# Pairing a strand with holo-[acyl-carrier-protein] synthase

A tyrosine marks one end of this binding site, at the start of a strand that runs beside a helix. The target is holo-[acyl-carrier-protein] synthase from Clostridiales bacterium UBA8960, and the binder is a 69-residue miniprotein. All structures and binding effects here are model predictions, and experiments could disagree.

Target sequence: MFEEKGNNLQTIAGNFAAKEAISKSLGLGIRGYNFKDIEILRNSLGKPIVNTYNNLEQICIQYSVLEIKVSISHSDNYAVANAITITT

Starting binder: MTREEIAEEYRKLGYTQEIVDEDRGTWVVRDENGNVVAAMEAIGEPTEEEEERALARLLRMLKELKERR

In silico complex, binder last:
């Protein structure tokens, strides 16, 4: 049973998976930003929220990205993230 | 749901799912215009069943998005 310690490791893996999924959901071949331009936060209900910064923020404006939704789940041996990019 | 059943549900919604990296189990979903609109990424070694559940969850997210009109 993973307690607080296991949750931290799963959270780190989950956030990394989420940044990878977000990057791919924006479209293959989009360049000019870093993973540090993606921030994964949790709202008061514990739901993941995606913020974009710097060059990625400008890319999202250029591509008319309204919202990026993410879902993160964990199990004993993996973390998986789903990302959806919503445009106008 | 099996991967085949999930793939059929995607097609009914006008989406196409693709494996980008079979070794990693990385998936993308394209809309009817061929634009990538969603992706799934895993870290670690999910079983086939765990991967199928994650793909089904992504399907549900996309269904909810279509219903928000």
């Amino acid at each position: 049973m993973f307690e607080e310690k296991g949750n931290n490791l799963q959270t780190i893996a989950g956030n990394f998976a989420a940044k990878e999924a977000i990057s791919k959901s924006l479209g293959l071949g989009i360049r000019g930003y870093n993973f540090k331009d993606i921030e994964i936060l949790r709202n008061s209900l514990g739901k993941p929220i995606v913020n974009t910064y710097n060059n990625l923020e400008q890319i999202c404006i250029q591509y008319s990205v309204l919202e990026i939704k993410v879902s993160i789940s964990h199990s004993d041996n993996y973390a998986v993230a789903n990302a959806i990019t919503i445009t106008t | 749901m099996t991967r085949e059943e999930i793939a059929e549900e995607y097609r009914k919604l006008g989406y196409t799912q693709e494996i980008v990296d079979e070794d990693r189990g990385t998936w993308v979903v394209r809309d009817e215009n061929g634009n990538v609109v969603a992706a799934m990424e895993a870290i670690g070694e999910p079983t086939e069943e765990e991967e199928e559940r994650a793909l089904a969850r992504l399907l549900r997210m996309l269904k909810e998005l279509k219903e928000r009109r």

The binder's third strand pairs with the target strand from A79 to T85, and its second helix lies across target Y78, V80, N82 and I84. Each step makes three swaps in the current lead, initially the starting binder.

## Step 1: V37I, E41Q, K63R

What happens when these swaps neutralize a strand glutamate?

Result: The set is predicted to be tolerated, and the current lead stays. Binder Q41 gives up a salt bridge to target K24 but also removes a like charge near E20, so the effects may cancel. Binder I37 keeps the backbone bond to target T85, while position 63 stays off the interface.

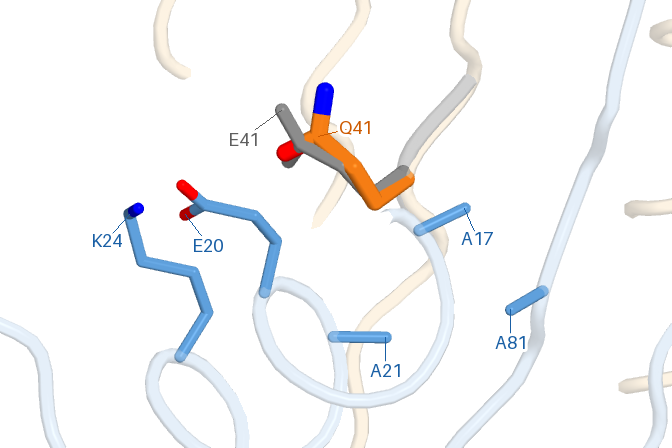
E41Q beside target E20 and K24, with the old side chain gray, the new one orange and target residues blue. Each close-up shows one of several predicted models, with close polar atoms joined by dashes; only those that persist from model to model count as bonds in the text.

## Step 2: R30E, E41D, L65R

How does a shorter acid at 41 fare alongside two charge changes?

Result: Predicted affinity decreases sharply, and the complex has no reliable pose. Aspartate may lack the reach to target K24, and arginine replaces a leucine that rested on target I86. Binder R30 only grazed target L28.

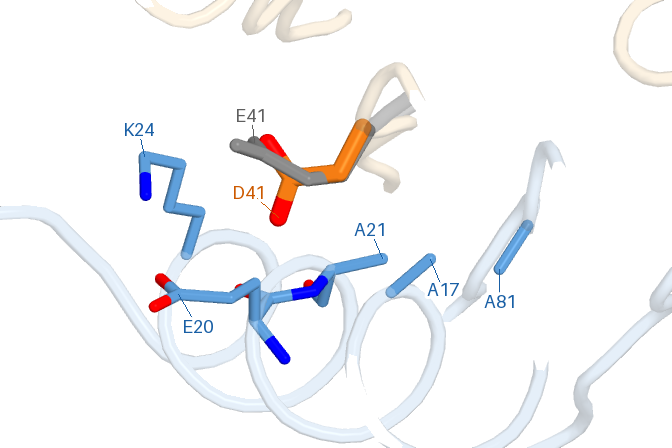
E41D near target E20 and K24, with the variant laid onto the earlier design's pose.

## Step 3: A38H, E41D, L58N

What if aspartate comes with two polar swaps?

Result: The calculation strongly disfavors them, again leaving the pose uncertain. Binder A38 and L58 both touched target I84, a greasy surface that probably suits histidine and asparagine poorly. E41D appears in both unplaced variants, but never alone.

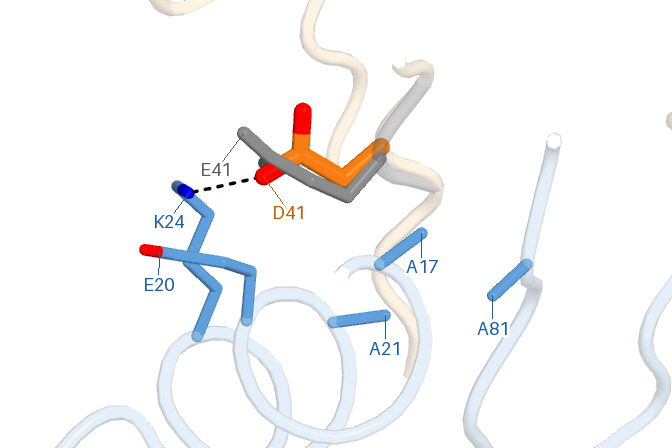
E41D with target A17, E20, A21 and K24.

## Step 4: E45K, E50K, R57P

How do two lysines and a helix proline affect binding?

Result: They are predicted to be very damaging. Binder position 45 loses its backbone bond to target N77, though K50 still meets Y78. Proline removes the hydrogen bond to target S73 and may distort the helix, as binder M61 also leaves target S71.

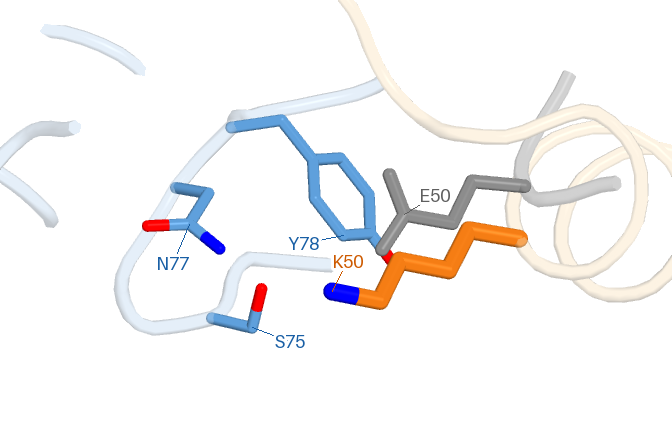
E50K beside target S75, N77 and Y78.

## Step 5: E45N, P46V, L65F

What comes of altering the loop and enlarging a helix leucine?

Result: Predicted affinity is about unchanged, so nothing carries forward. Binder N45 retains the backbone bond to target N77, V46 touches V80 as well as Y78, and F65 covers I86 as leucine did.

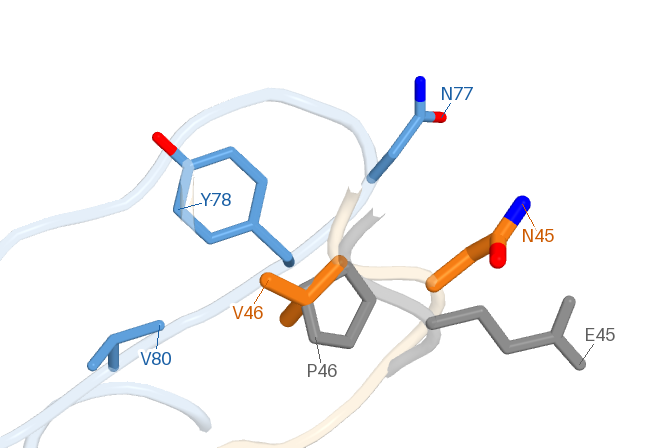
P46V and E45N near target N77, Y78 and V80.

## Step 6: E50D, A54I, L65F

What do three swaps along the second helix do?

Result: The calculation disfavors the set. Binder I54 adds contact with target Y78, D50 and F65 keep their partners, and R53 gains a hydrogen bond to Y78. These gains don't explain the decline, though a branched side chain at 54 may fit awkwardly against target V80.

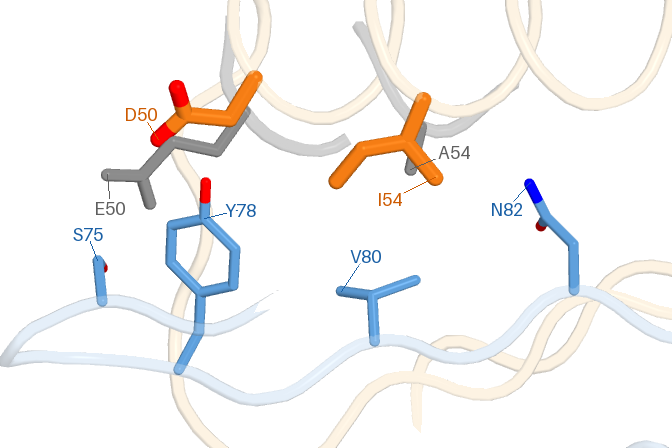
A54I and E50D with target Y78, V80 and N82.

## Step 7: A39I, E41Q, A54I

How do two isoleucines combine with glutamine at 41?

Result: Predicted affinity decreases. Binder Q41 and T26 hydrogen-bond to target K24, but V37 loses its pairing with T85 and A38 leaves I84. Extra bulk at 39, facing target A21, K24 and S25, may pry the strands apart, though I54 could also contribute.

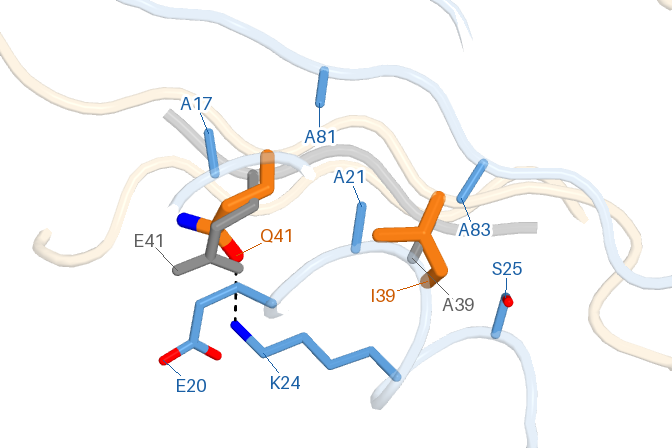
E41Q and A39I against target A21, K24 and S25.

## Step 8: N35R, M40H, E41Q

What if that glutamine comes with histidine and a loop arginine?

Result: The combination is predicted to be advantageous and becomes the current lead. Binder H40 stays on target V80 and hydrogen-bonds to N82, an amide that methionine simply leaned on. Binder R35 brushes target Y63 and T87, and Q41 sheds the charge beside E20. No swap can be credited alone.

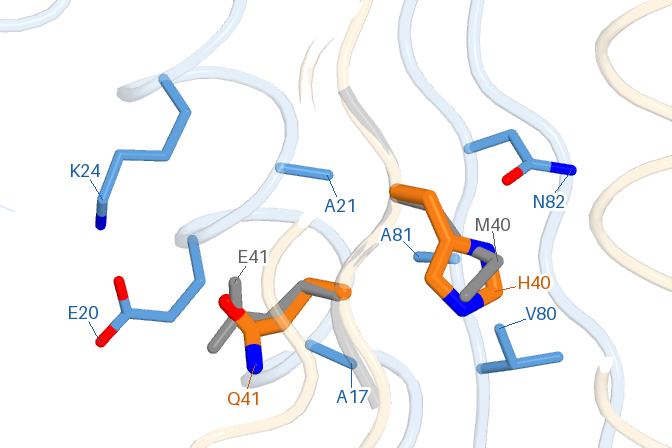
E41Q and M40H with target E20, K24, V80 and N82.

## Step 9: A38W, R57T, L58F

How does the interface respond to two aromatics and a threonine?

Result: Predicted affinity decreases steeply. Binder W38 and F58 both reach target N82 and I84, while T57 makes no lasting contact. The rings may push the helix away, since binder A54 loses its bond to target N82 and M61 leaves I84.

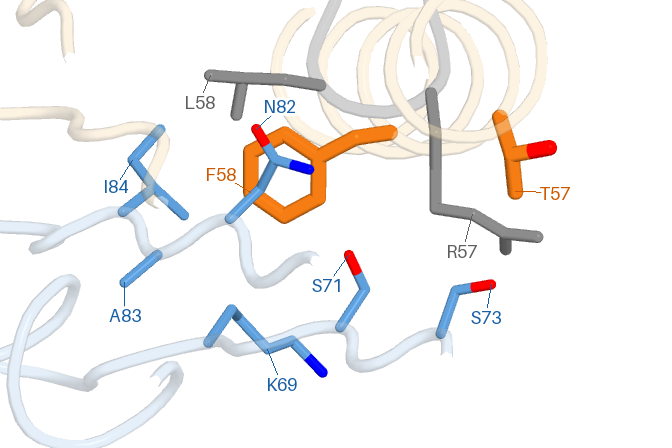
L58F and R57T near target S71, N82 and I84.

## Step 10: R30I, R35K, E50K

What follows from an isoleucine at 30 and lysines at 35 and 50?

Result: This set is predicted to be damaging. Binder K35 gains a hydrogen bond to target T87, K50 stays on Y78, and position 30 remains clear of the target. The contacts offer no explanation, although E50K also featured in step 4.

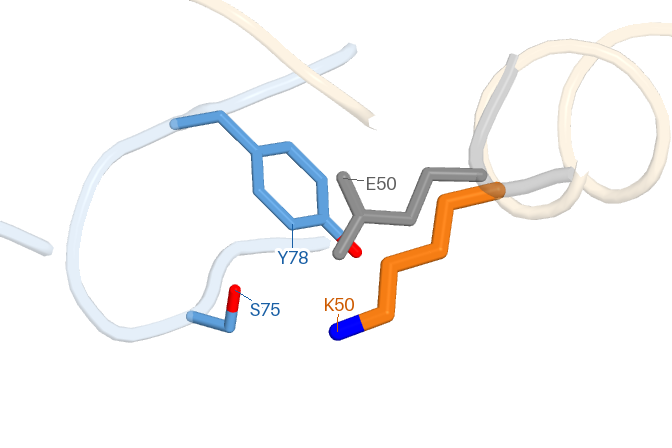
E50K next to target S75 and Y78.

## Step 11: E51Q, R57K, R68Y

How much do these charged helix positions matter?

Result: The calculation shows no real preference, and the current lead stands. Binder K57 rests on target S71, staying long and positive like arginine. Binder Y68 removes a like charge near target K69, but neither it nor Q51 holds a contact.

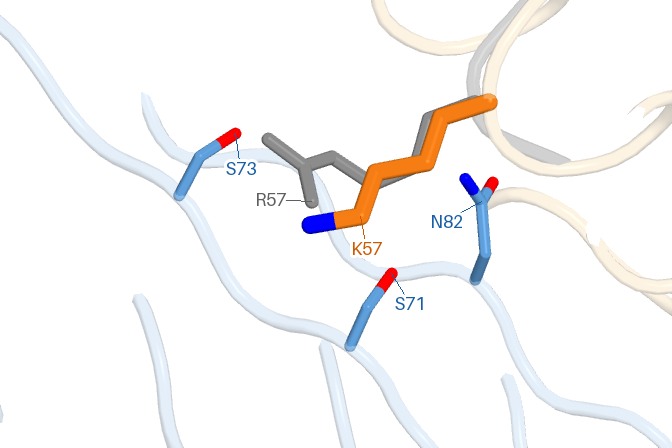
R57K with target S71, S73 and N82.

## Step 12: V37I, I43V, A54S

What do three modest changes in size do?

Result: Predicted affinity increases, and all three enter the current lead. Binder I37 and V43 preserve the strand pairing, with V43 still on target F16 and A17. Binder S54 keeps alanine's contacts with target V80 and N82. Elsewhere, binder H40 loses its hydrogen bond and R68 no longer sits near target K69. The source of the gain is unclear.

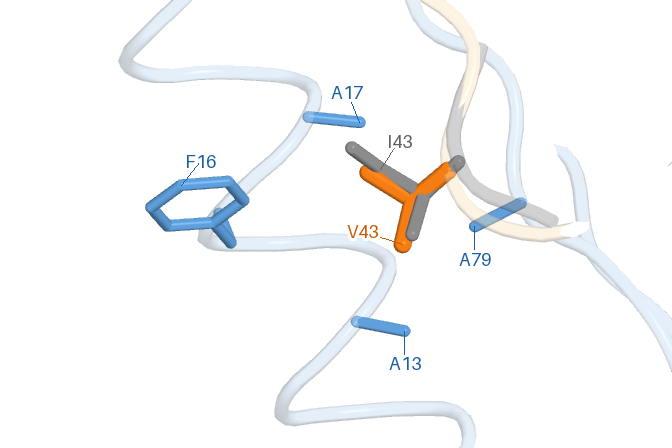
I43V against target A13, F16, A17 and A79.

## Step 13: R35Y, I37N, Q41K

How do tyrosine, asparagine and lysine fare along the pairing edge?

Result: They are heavily disfavored by the calculation. Binder Y35 adds backbone bonding to target T87, and N37 touches S25 as V36 leaves it. Binder K41 keeps glutamine's contacts. Its charge may sit poorly near target K24, and asparagine favors strands less than isoleucine does, but both explanations are tentative.

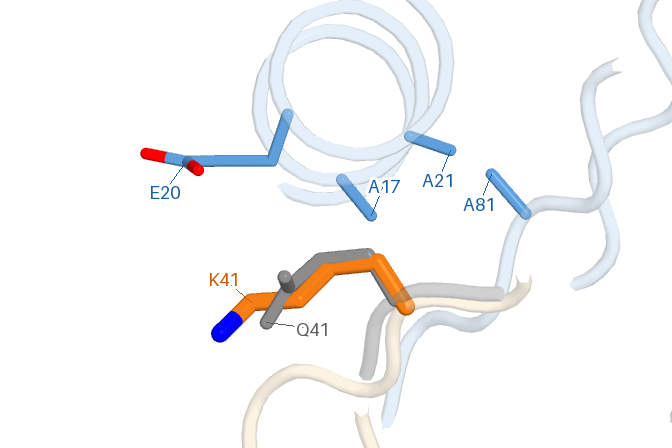
Q41K beside target A17, E20, A21 and A81.

## Step 14: D23R, A42S, E45N

What is the effect of changing two loops and a strand alanine?

Result: The swaps are predicted to be tolerated, without displacing the current lead. Binder N45 restores a backbone bond to target N77, and H40 regains its bond to N82. Binder S42 only skims target A79 and V80, as alanine did, and R23 stays out of contact.

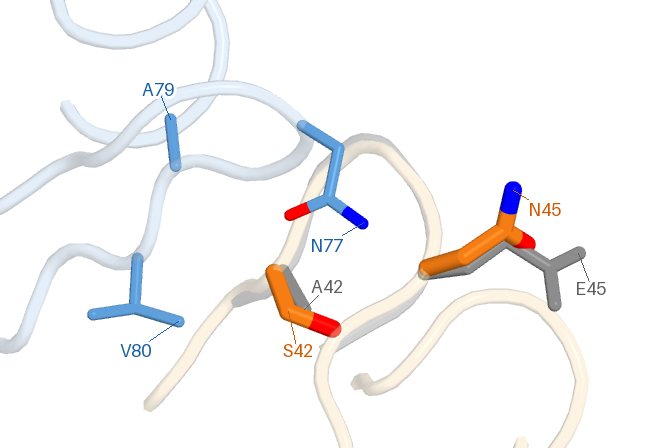
E45N and A42S near target N77, A79 and V80.

## Step 15: R35P, M61G, L65M

What happens with a loop proline and two swaps late in the helix?

Result: A large decrease in affinity is predicted. Binder G61 gives up methionine's packing on target S71 and nearly all of it on I84, and glycine may loosen the helix too. Binder M65 keeps target I84 and I86 but loses K69, while P35 no longer grazes T87.

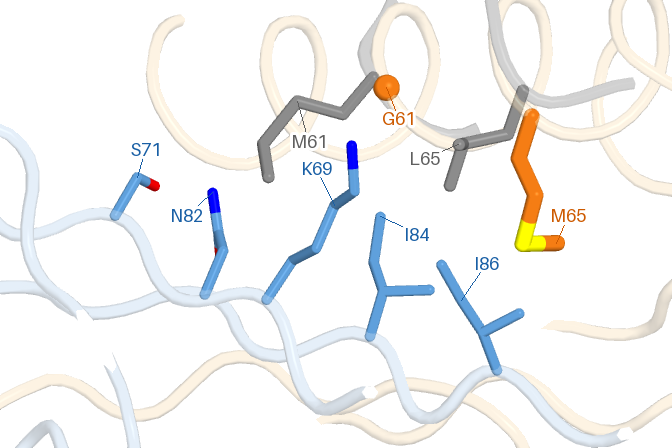
L65M and M61G with target K69, S71, I84 and I86.

## Step 16: A38S, R57P, L62M

How do serine, proline and methionine work together?

Result: The trio is predicted to be severely damaging. Binder S38 adds a hydrogen bond to the backbone of target A83, and M62 stays on I84. However, binder P57 loses arginine's bond to target S71 and M61 slips off that serine, as in step 4, suggesting a disturbed helix.

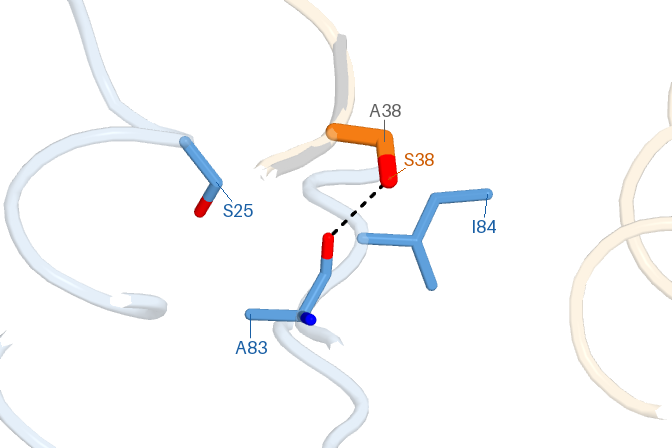
A38S near target S25, A83 and I84.

## The final design

The best design comes from step 12. It carries N35R, V37I, M40H, E41Q, I43V and A54S, and has a confidently modelled interface and higher predicted affinity than the start.

Final binder: MTREEIAEEYRKLGYTQEIVDEDRGTWVVRDENGRVIAAHQAVGEPTEEEEERSLARLLRMLKELKERR

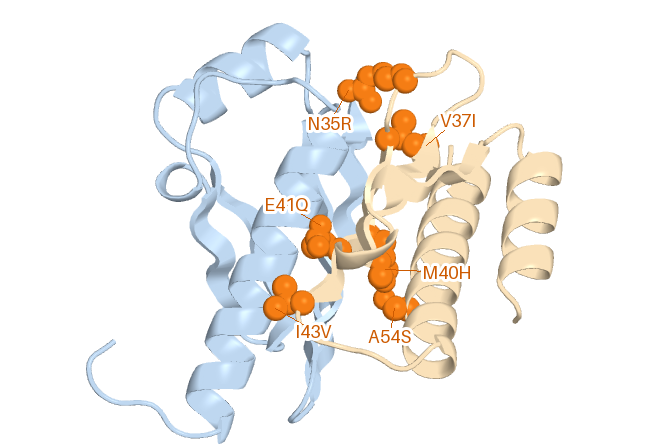
The final complex, with the target pale blue, the binder pale orange and side chains that differ from the start as orange spheres.

## What this target wants

The predictions favor a strand whose positions 37, 39, 41 and 43 pair with target T85, A83, A81 and A79. They favor alanines at binder 38 and 39, histidine at 40, neutral glutamine at 41 near target E20 and K24, and branched hydrophobic residues at 37 and 43.

On the binder's helix, they favor glutamate at 50 against target Y78, a small residue at 54 over V80, and arginine or lysine at 57 near S71. Hydrophobic binder residues L58, M61, L62 and L65 surround target I84.

Swaps were always made in groups, so individual preferences remain inferences. The disfavored sets argue against bulk at binder 38, 39 or 54, aspartate or lysine at 41, proline or glycine in the helix, and polar replacements over target I84 and I86.